Design review of an antibody Fv against an RsgI anti-sigma domain protein

The starting design was an antibody Fv modelled against an RsgI N-terminal anti-sigma domain-containing protein from Bacillota. All structures and binding effects here were computed, and would need experiments to confirm them.

Target sequence: MTMQAIVIGVQRNRLLVLDLETRQRVIVHTPHAHRFRQGNVVRIRYNGVMTRSIPPQITAISIFALPWGGPWCNANTCQ

Starting design: VH: QVQLVQSGAEVKKPGASVKVSCKASGYTFTLYFIHWVRQAPGQGLEWMGYIFPGNGFTKYNEKFRGKATMTSDTSASTAYMELSSLRSDDTAVYYCARDTVLSKPFDYWGQGTTVTVSS VL: DIVMTQSPSTLSASVGDRVTITCKASQDVGNELAWYQQKPGKAPKLLISDSNKLHSGVPSRFSGSGSGTEFTLTISSLQPDDFATYFCQQSAKPPWTFGQGTKLEIK

A model of the two together, with the target as the first chain:
């Protein structure tokens, strides 16, 4: 499954994101959290399993910044 | 400061289309959601959907799917909403409004665009 | 869809009165509830976010409370400028939905 989201927080080994479809906050577990910054627009692949916690949590299979030419992309990932 | 300026009033016949514009200034257009909200005469507010100009993502209220099309032009800092196959019950004031990633309430609103559909 | 129901629909009060407007959600919305003020011919103006957070520039006589399914907007000492229609809005679950409005008439 895939999710398009905005990164709203970065912690060690996890991201707090806003799901663009649901506007819900989701915790995303990833060893690559340090590669992202607040404001990045990302595509997240995961196995479809989401915890029932508040906020819900997923484990990313892969995650990367979308190559859209807006300022979220241009600042760090689309140079 | 932050300002949303909408296009002027429109009078249309049934079956026509209308495209309302919402020009944003005073902030980074691609970092905020733009919502569209309608208010029929003497009635309450009805959420139509939003666009995220940063990547063009849209979400529609199902009531307006197929009726409304939301787009944006990042080079002009302008959001658009097109209404198709207009009917008399589409007569309303249409607002654009901004929200933030961190907060969902609409902190700035356009002045509204009156669309009148009559024979 | 989450239905937002306001009470009363119309409220008449005098300058200086304390007034309270109630908003009920058909489902739990947590604290994701906002209040707006709308004057005739004008766009709505944000008053309260997150149930109880006063928006910048809004007079401190306005306050919000509640969580889950029941919320209140209180004006502690009504001023002439407070004549308007008030709407609550939930943002917990799409579609975002508004209450039907409360018209506050000052006498």
């Amino acid at each position: 499954m895939t999710m398009q989201a905005i990164v709203i927080g970065v912690q060690r080994n996890r991201l707090l994101v806003l799901d663009l479809e649901t506007r819900q906050r989701v915790i995303v577990h990833t060893p690559h959290a340090h590669r992202f910054r607040q404001g990045n627009v990302v595509r997240i692949r995961y196995n479809g399993v989401m915890t029932r916690s508040i906020p819900p949590q997923i484990t990313a299979i892969s995650i990367f910044a979308l190559p859209w030419g807006g300022p979220w992309c241009n600042a760090n990932t689309c140079q | 400061q932050v300002q949303l300026v909408q296009s002027g009033a429109e009078v249309k016949k049934p079956g026509a289309s209308v495209k309302v514009s919402c020009k944003a200034s005073g902030y980074t257009f691609t970092l905020y959601f733009i919502h569209w909200v309608r208010q029929a005469p003497g009635q309450g507010l009805e959420w139509m959907g939003y666009i995220f100009p940063g990547n063009g993502f849209t979400k529609y209220n199902e009531k307006f799917r197929g009726k409304a099309t939301m787009t944006s032009d990042t080079s002009a800092s302008t959001a658009y909403m097109e209404l198709s196959s207009l009917r008399s019950d589409d007569t309303a004031v249409y607002y654009c409004a901004r929200d933030t990633v961190l907060s969902k309430p609409f902190d700035y609103w356009g002045q509204g665009t009156t669309v009148t559909v009559s024979s | 869809d989450i239905v937002m129901t306001q009470s009363p629909s119309t409220l008449s009060a005098s300058v200086g009165d304390r007034v309270t407007i109630t908003c009920k959600a058909s489902q739990d919305v947590g604290n994701e509830l906002a209040w707006y003020q709308q004057k005739p011919g004008k766009a709505p103006k944000l008053l309260i976010s997150d149930s109880n957070k006063l928006h910048s520039g809004v007079p401190s006589r306005f306050s919000g409370s509640g969580s889950g399914t029941e919320f209140t907007l209180t004006i502690s000492s009504l001023q002439p400028d407070d004549f308007a229609t008030y709407f609550c809005q939930q943002s917990a679950k799409p579609p975002w939905t508004f209450g039907q409005g409360t018209k506050l008439e000052i006498k």

Residues are numbered sequentially along each chain, and the antibody's are marked heavy or light. The Fv sat on the target's strands and an adjoining loop, mainly through its heavy chain. Target Arg23 formed a salt bridge with heavy Asp99 and lay against heavy Phe33, Tyr50 and Lys104 and light Trp96. Heavy Phe33, Phe52, Phe57, Val101 and Leu102 covered a hydrophobic patch of target Ile6, Ile8, Leu18, Leu20 and Val41. Heavy Lys59 paired with target Glu21, while heavy Tyr50 and Asn55 hydrogen-bonded to the target's Leu20 backbone and Gln4, respectively. Each candidate was compared with the reference, meaning the best design up to that point.

Candidate 1. Alanine in place of heavy Gly54 ranked better and was kept. The glycine, in CDR-H2, had made no steady contact, whereas alanine grazed target Val41 and Leu66. Heavy Phe33 meanwhile lost its packing against target Leu18. The added methyl group may have filled a little space or steadied the loop.

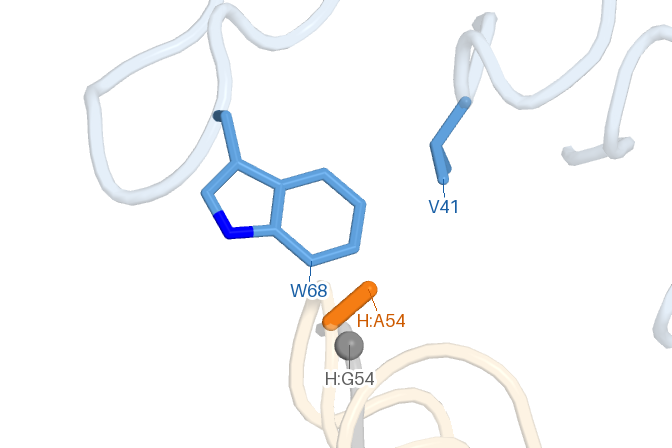
Alanine (orange) in place of heavy Gly54 (gray), with target Val41 and Trp68 in blue. Throughout, dashed lines are the polar contacts of just the one model drawn; the text goes by what most predictions agree on, which may be fewer bonds.

Candidate 2. Tyrosine in place of heavy Asn55 ranked far worse and was dropped. Asparagine had hydrogen-bonded to target Gln4 and rested against target Val41. With tyrosine, the complex could not be modelled reliably, perhaps because the ring was too large for this part of CDR-H2.

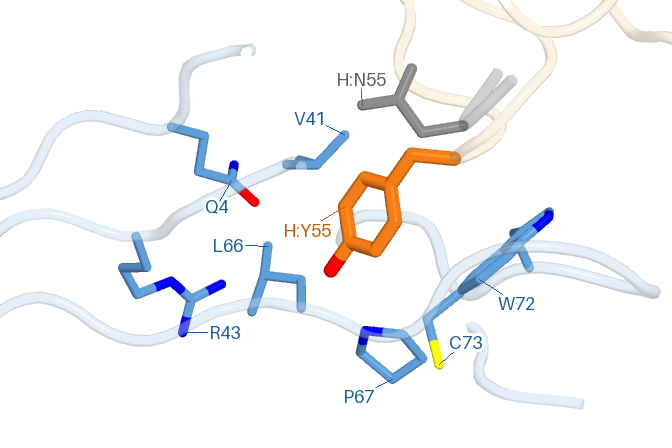
Tyrosine in place of heavy Asn55, with target residues including Gln4, Val41 and Leu66.

Candidate 3. Arginine in place of heavy Phe57 was expected to hurt greatly, so the reference stood. In the reference, this CDR-H2 ring lay against target Gln4, Leu20 and Glu21. Arginine gave no dependable pose, suggesting that a possible charge pair with the glutamate could not replace aromatic packing.

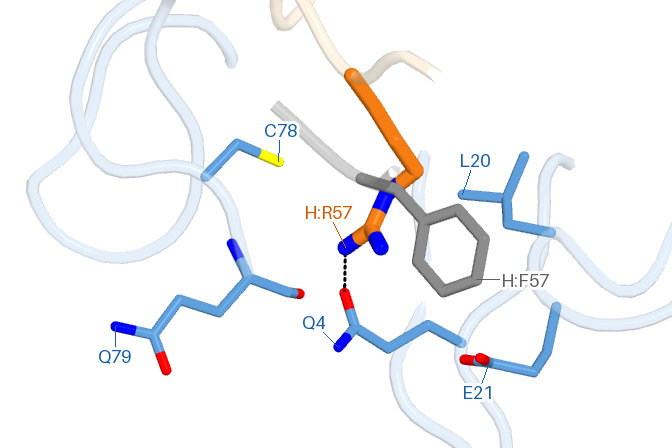
Arginine in place of heavy Phe57, with target residues including Gln4, Leu20 and Glu21.

Candidate 4. Glutamate, tryptophan and methionine in place of heavy Phe33, His35 and Leu102, respectively, with asparagine in place of light Pro94, ranked far worse and were discarded. Heavy Phe33 had packed against target Leu20 and Arg23, and heavy Leu102 against target Ile8, while the other two made only glancing contacts. The new binding arrangement was uncertain. Putting a charge into the hydrophobic CDR-H1 contact was a plausible cause, but no mutation was tested alone.

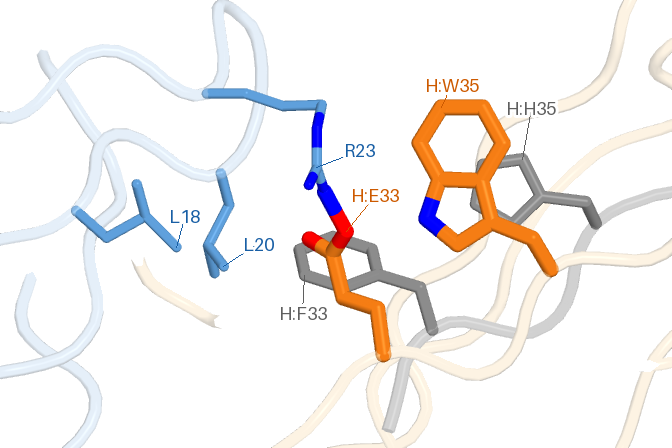
Glutamate and tryptophan in place of heavy Phe33 and His35, with target Leu18, Leu20 and Arg23.

Candidate 5. Tyrosine in place of heavy Phe52 was expected to help and joined the reference. The CDR-H2 ring kept its contacts with target Ile6 and Leu20 and now also reached Val41, while heavy Phe33 regained target Leu18. The hydroxyl showed no hydrogen bond to the target, so the benefit probably came from better seating on the hydrophobic patch.

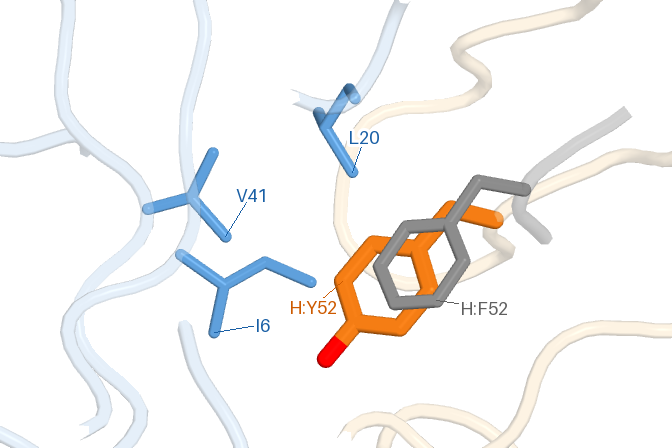
Tyrosine in place of heavy Phe52, with target Ile6, Leu20 and Val41.

Candidate 6. With glutamate in place of heavy Thr100, the design ranked far worse and was set aside. This CDR-H3 threonine had hydrogen-bonded to target Arg23 through its backbone, which glutamate could in principle also do. No trustworthy pose emerged, and the contacts did not explain why.

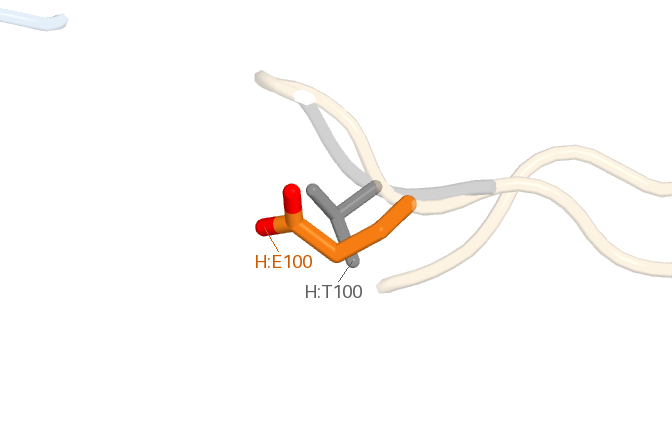
Glutamate in place of heavy Thr100, with no target residue close enough to draw.

Candidate 7. Histidine in place of light Pro94 ranked about the same and was not adopted. Proline, in CDR-L3, had only brushed target Glu21 and Thr22. Histidine hydrogen-bonded to the backbone of the former and packed against the latter. However, heavy Thr100 lost its bond to target Arg23 and heavy Val101 its contact with target Leu18, which may have cancelled the gain.

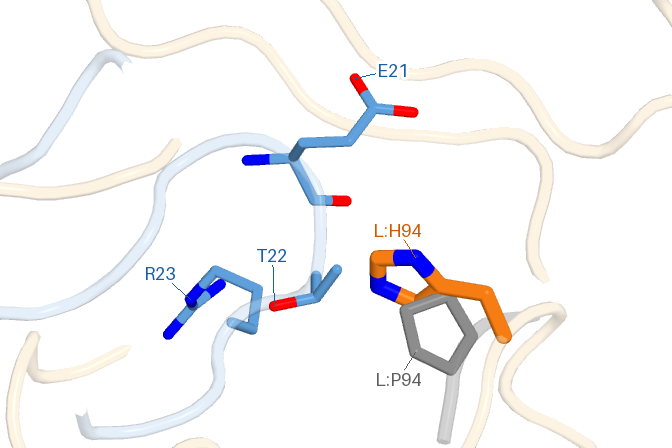
Histidine in place of light Pro94, with the old binder laid onto the new pose beside target Glu21, Thr22 and Arg23.

Candidate 8. Tyrosine in place of heavy Phe57 was expected to hurt, and phenylalanine stayed. Tyrosine preserved the packing against target Gln4, Leu20 and Glu21 and added a hydrogen bond to that glutamate, so the contacts alone did not account for the decline. Possibly the bond failed to repay the cost of stripping water from the polar groups.

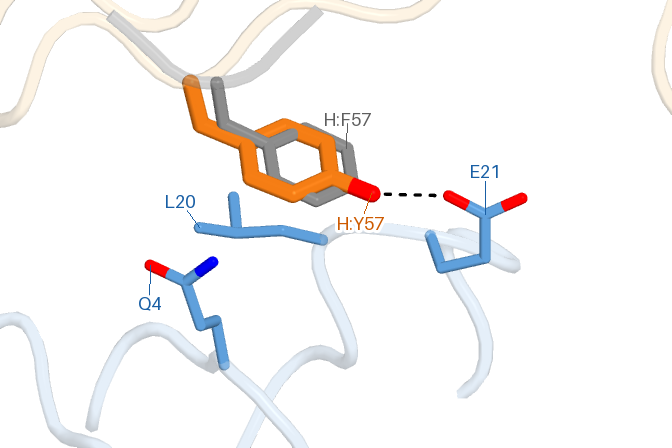
Tyrosine in place of heavy Phe57, with target Gln4, Leu20 and Glu21.

Candidate 9. Methionine in place of heavy Tyr52 ranked far worse and was rejected. Tyrosine had spanned target Ile6, Leu20 and Val41, and without it the Fv could not be placed with confidence. Since phenylalanine had also packed here, the site appeared to favor a flat, rigid ring over a flexible hydrophobic chain.

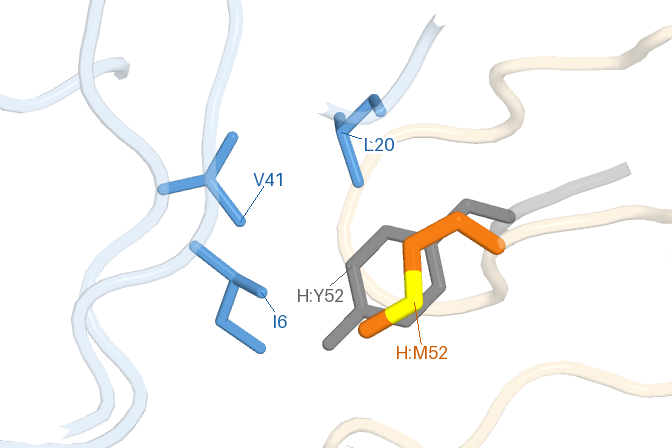
Methionine in place of heavy Tyr52, with target Ile6, Leu20 and Val41.

Candidate 10. Serines in place of heavy Leu31 and Asn55, leucine in place of heavy Phe106 and asparagine in place of light Ala92 together ranked better and became the reference. Heavy Ser55 stayed against target Val41 but gave up the hydrogen bond to target Gln4. Light position 92 lost a faint contact with target Gln24, and heavy positions 31 and 106 had no steady contact before or after. These contacts did not explain the gain, though they suggested that the bond to target Gln4 was dispensable.

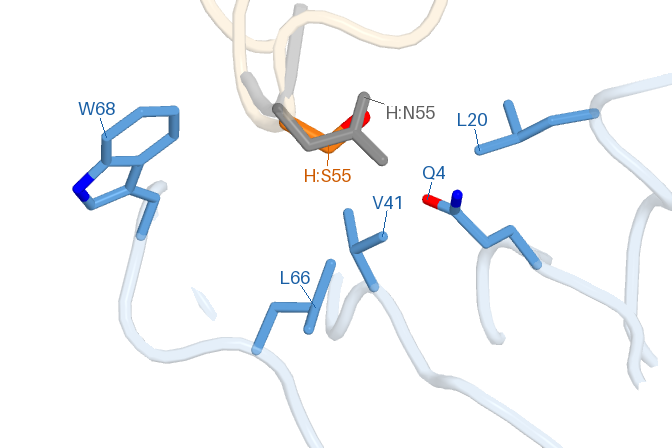
Serine in place of heavy Asn55, with target residues including Gln4, Leu20 and Val41.

Candidate 11. Alanine, glutamine and glycine in place of heavy Tyr32, Ser103 and Pro105, respectively, plus histidine in place of light Pro94, were expected to help, and all were carried forward. Heavy Gln103 made a backbone hydrogen bond to target Arg23, which serine had only skimmed, and light His94 again engaged target Glu21 and Thr22. Heavy Lys104 gained hydrogen bonds to the target's Arg23 backbone and Gln24, and light Glu32 also bonded to that glutamine. Heavy positions 32 and 105 still made no steady contact. Replacing the heavy-chain proline may have let CDR-H3 settle differently, but the credit belonged to the set.

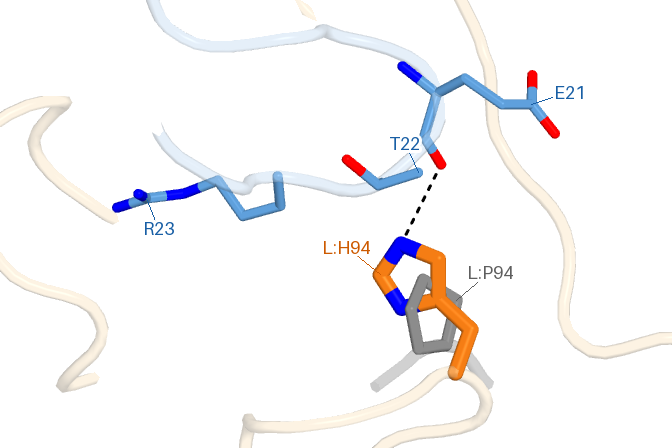
Histidine in place of light Pro94, with target Glu21, Thr22 and Arg23.

Candidate 12. Aspartate in place of heavy Lys104 left the ranking essentially unchanged, and lysine was retained. A salt bridge to target Arg23 replaced the lysine's packing on that residue and its hydrogen bonds to target Arg23 and Gln24. Heavy Val101 gained a backbone bond to target Arg25 but came away from target Ile6. The exchange seemed to be roughly even.

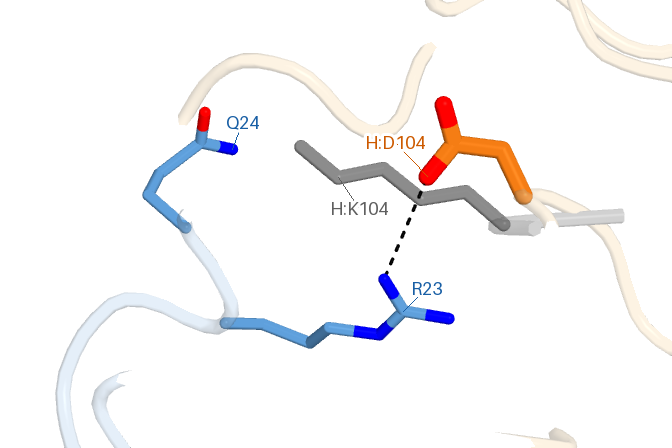
Aspartate in place of heavy Lys104, with target Arg23 and Gln24.

Candidate 13. Tyrosine in place of light His94 ranked far worse and was not kept. It still packed against target Thr22 but lacked the bond to the target's Glu21 backbone. The pose shifted, and hydrogen bonds were lost from heavy Leu102 to target Arg25 and from heavy Lys104 to target Arg23 and Gln24. The larger ring may have displaced the Fv enough to disturb CDR-H3.

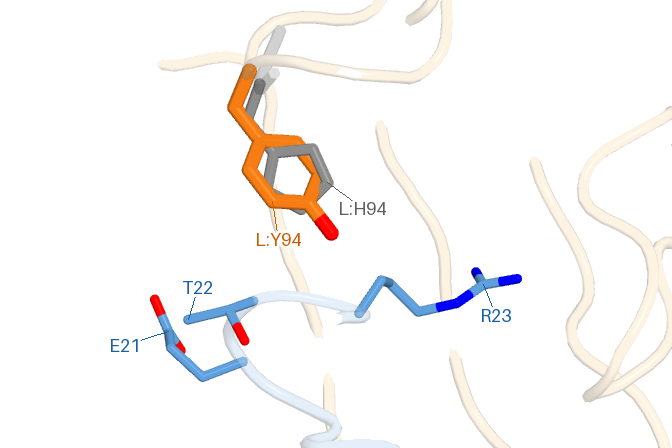
Tyrosine in place of light His94, with the old binder laid onto the new pose beside target Glu21, Thr22 and Arg23.

Candidate 14. Glutamate in place of heavy Gln103, alanines in place of heavy Gly105 and light Ser51, and serine in place of light His94 were together expected to hurt, and the reference held. None of the new residues touched the target steadily. The contacts of heavy Gln103 and light His94 disappeared, along with the same CDR-H3 bonds lost in candidate 13. Both candidates had removed the histidine, which hinted at a supporting role for it, although its effect was not isolated here.

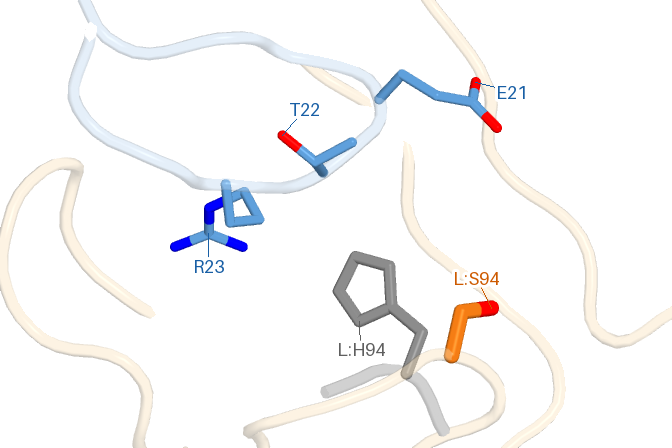
Serine in place of light His94, with target Glu21, Thr22 and Arg23.

Candidate 15. Glutamate in place of heavy Thr100, tried on the current reference, ranked better and was kept. It preserved the backbone bond to target Arg23, while heavy Gln103 and Lys104 lost their hydrogen bonds to that residue, so the contacts offered no clear reason for the gain. The same mutation had ranked far worse in candidate 6. The mutations adopted in between, several in CDR-H3, presumably changed how the loop accommodated glutamate.

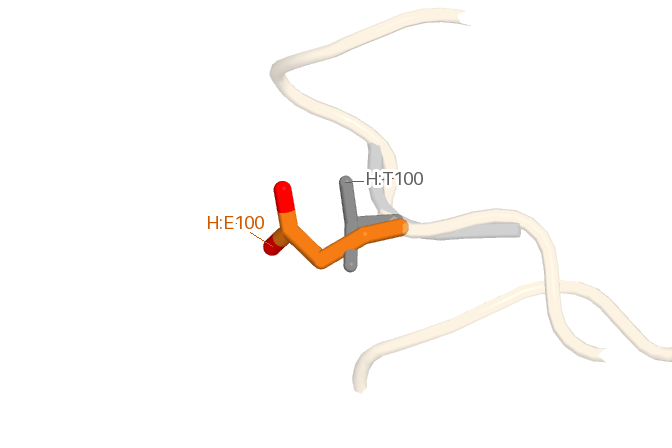
Glutamate in place of heavy Thr100, with no target residue near enough to be shown.

Candidate 15 was the best design overall, ranking far better than the start, with a confidently predicted interface. It carried heavy Ser31, Ala32, Tyr52, Ala54, Ser55, Glu100, Gln103, Gly105 and Leu106, and light Asn92 and His94.

Final design: VH: QVQLVQSGAEVKKPGASVKVSCKASGYTFTSAFIHWVRQAPGQGLEWMGYIYPASGFTKYNEKFRGKATMTSDTSASTAYMELSSLRSDDTAVYYCARDEVLQKGLDYWGQGTTVTVSS VL: DIVMTQSPSTLSASVGDRVTITCKASQDVGNELAWYQQKPGKAPKLLISDSNKLHSGVPSRFSGSGSGTEFTLTISSLQPDDFATYFCQQSNKHPWTFGQGTKLEIK

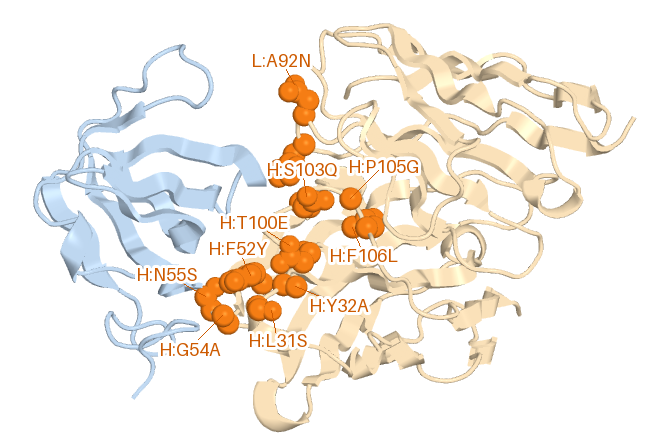
The final complex, with the target pale blue, the binder pale orange and side chains that differ from the start as orange spheres.

The predictions favored a binder that enclosed target Arg23 with an acid at heavy 99 and aromatic rings at heavy 33, heavy 50 and light 96, and that paired heavy Lys59 with target Glu21. These contacts persisted into the final design, though none was tested singly. Over the hydrophobic patch, the preferred residues were tyrosine at heavy 52, phenylalanine at heavy 57 and small side chains at heavy 54 and 55, with aliphatic ones retained at heavy 101 and 102. Along target Glu21 to Arg25, the best models used backbone hydrogen bonds from CDR-H3 and CDR-L3, plus histidine at light 94, whose introduction improved the ranking only alongside heavy-chain mutations. Heavy 104 tolerated either lysine or aspartate.

The predictions argued against methionine at heavy 52, arginine or tyrosine at heavy 57, and tyrosine at heavy 55 or light 94. An added hydrogen bond or salt bridge was not enough in itself, and glutamate at heavy 100 was favored only after the surrounding loops had changed.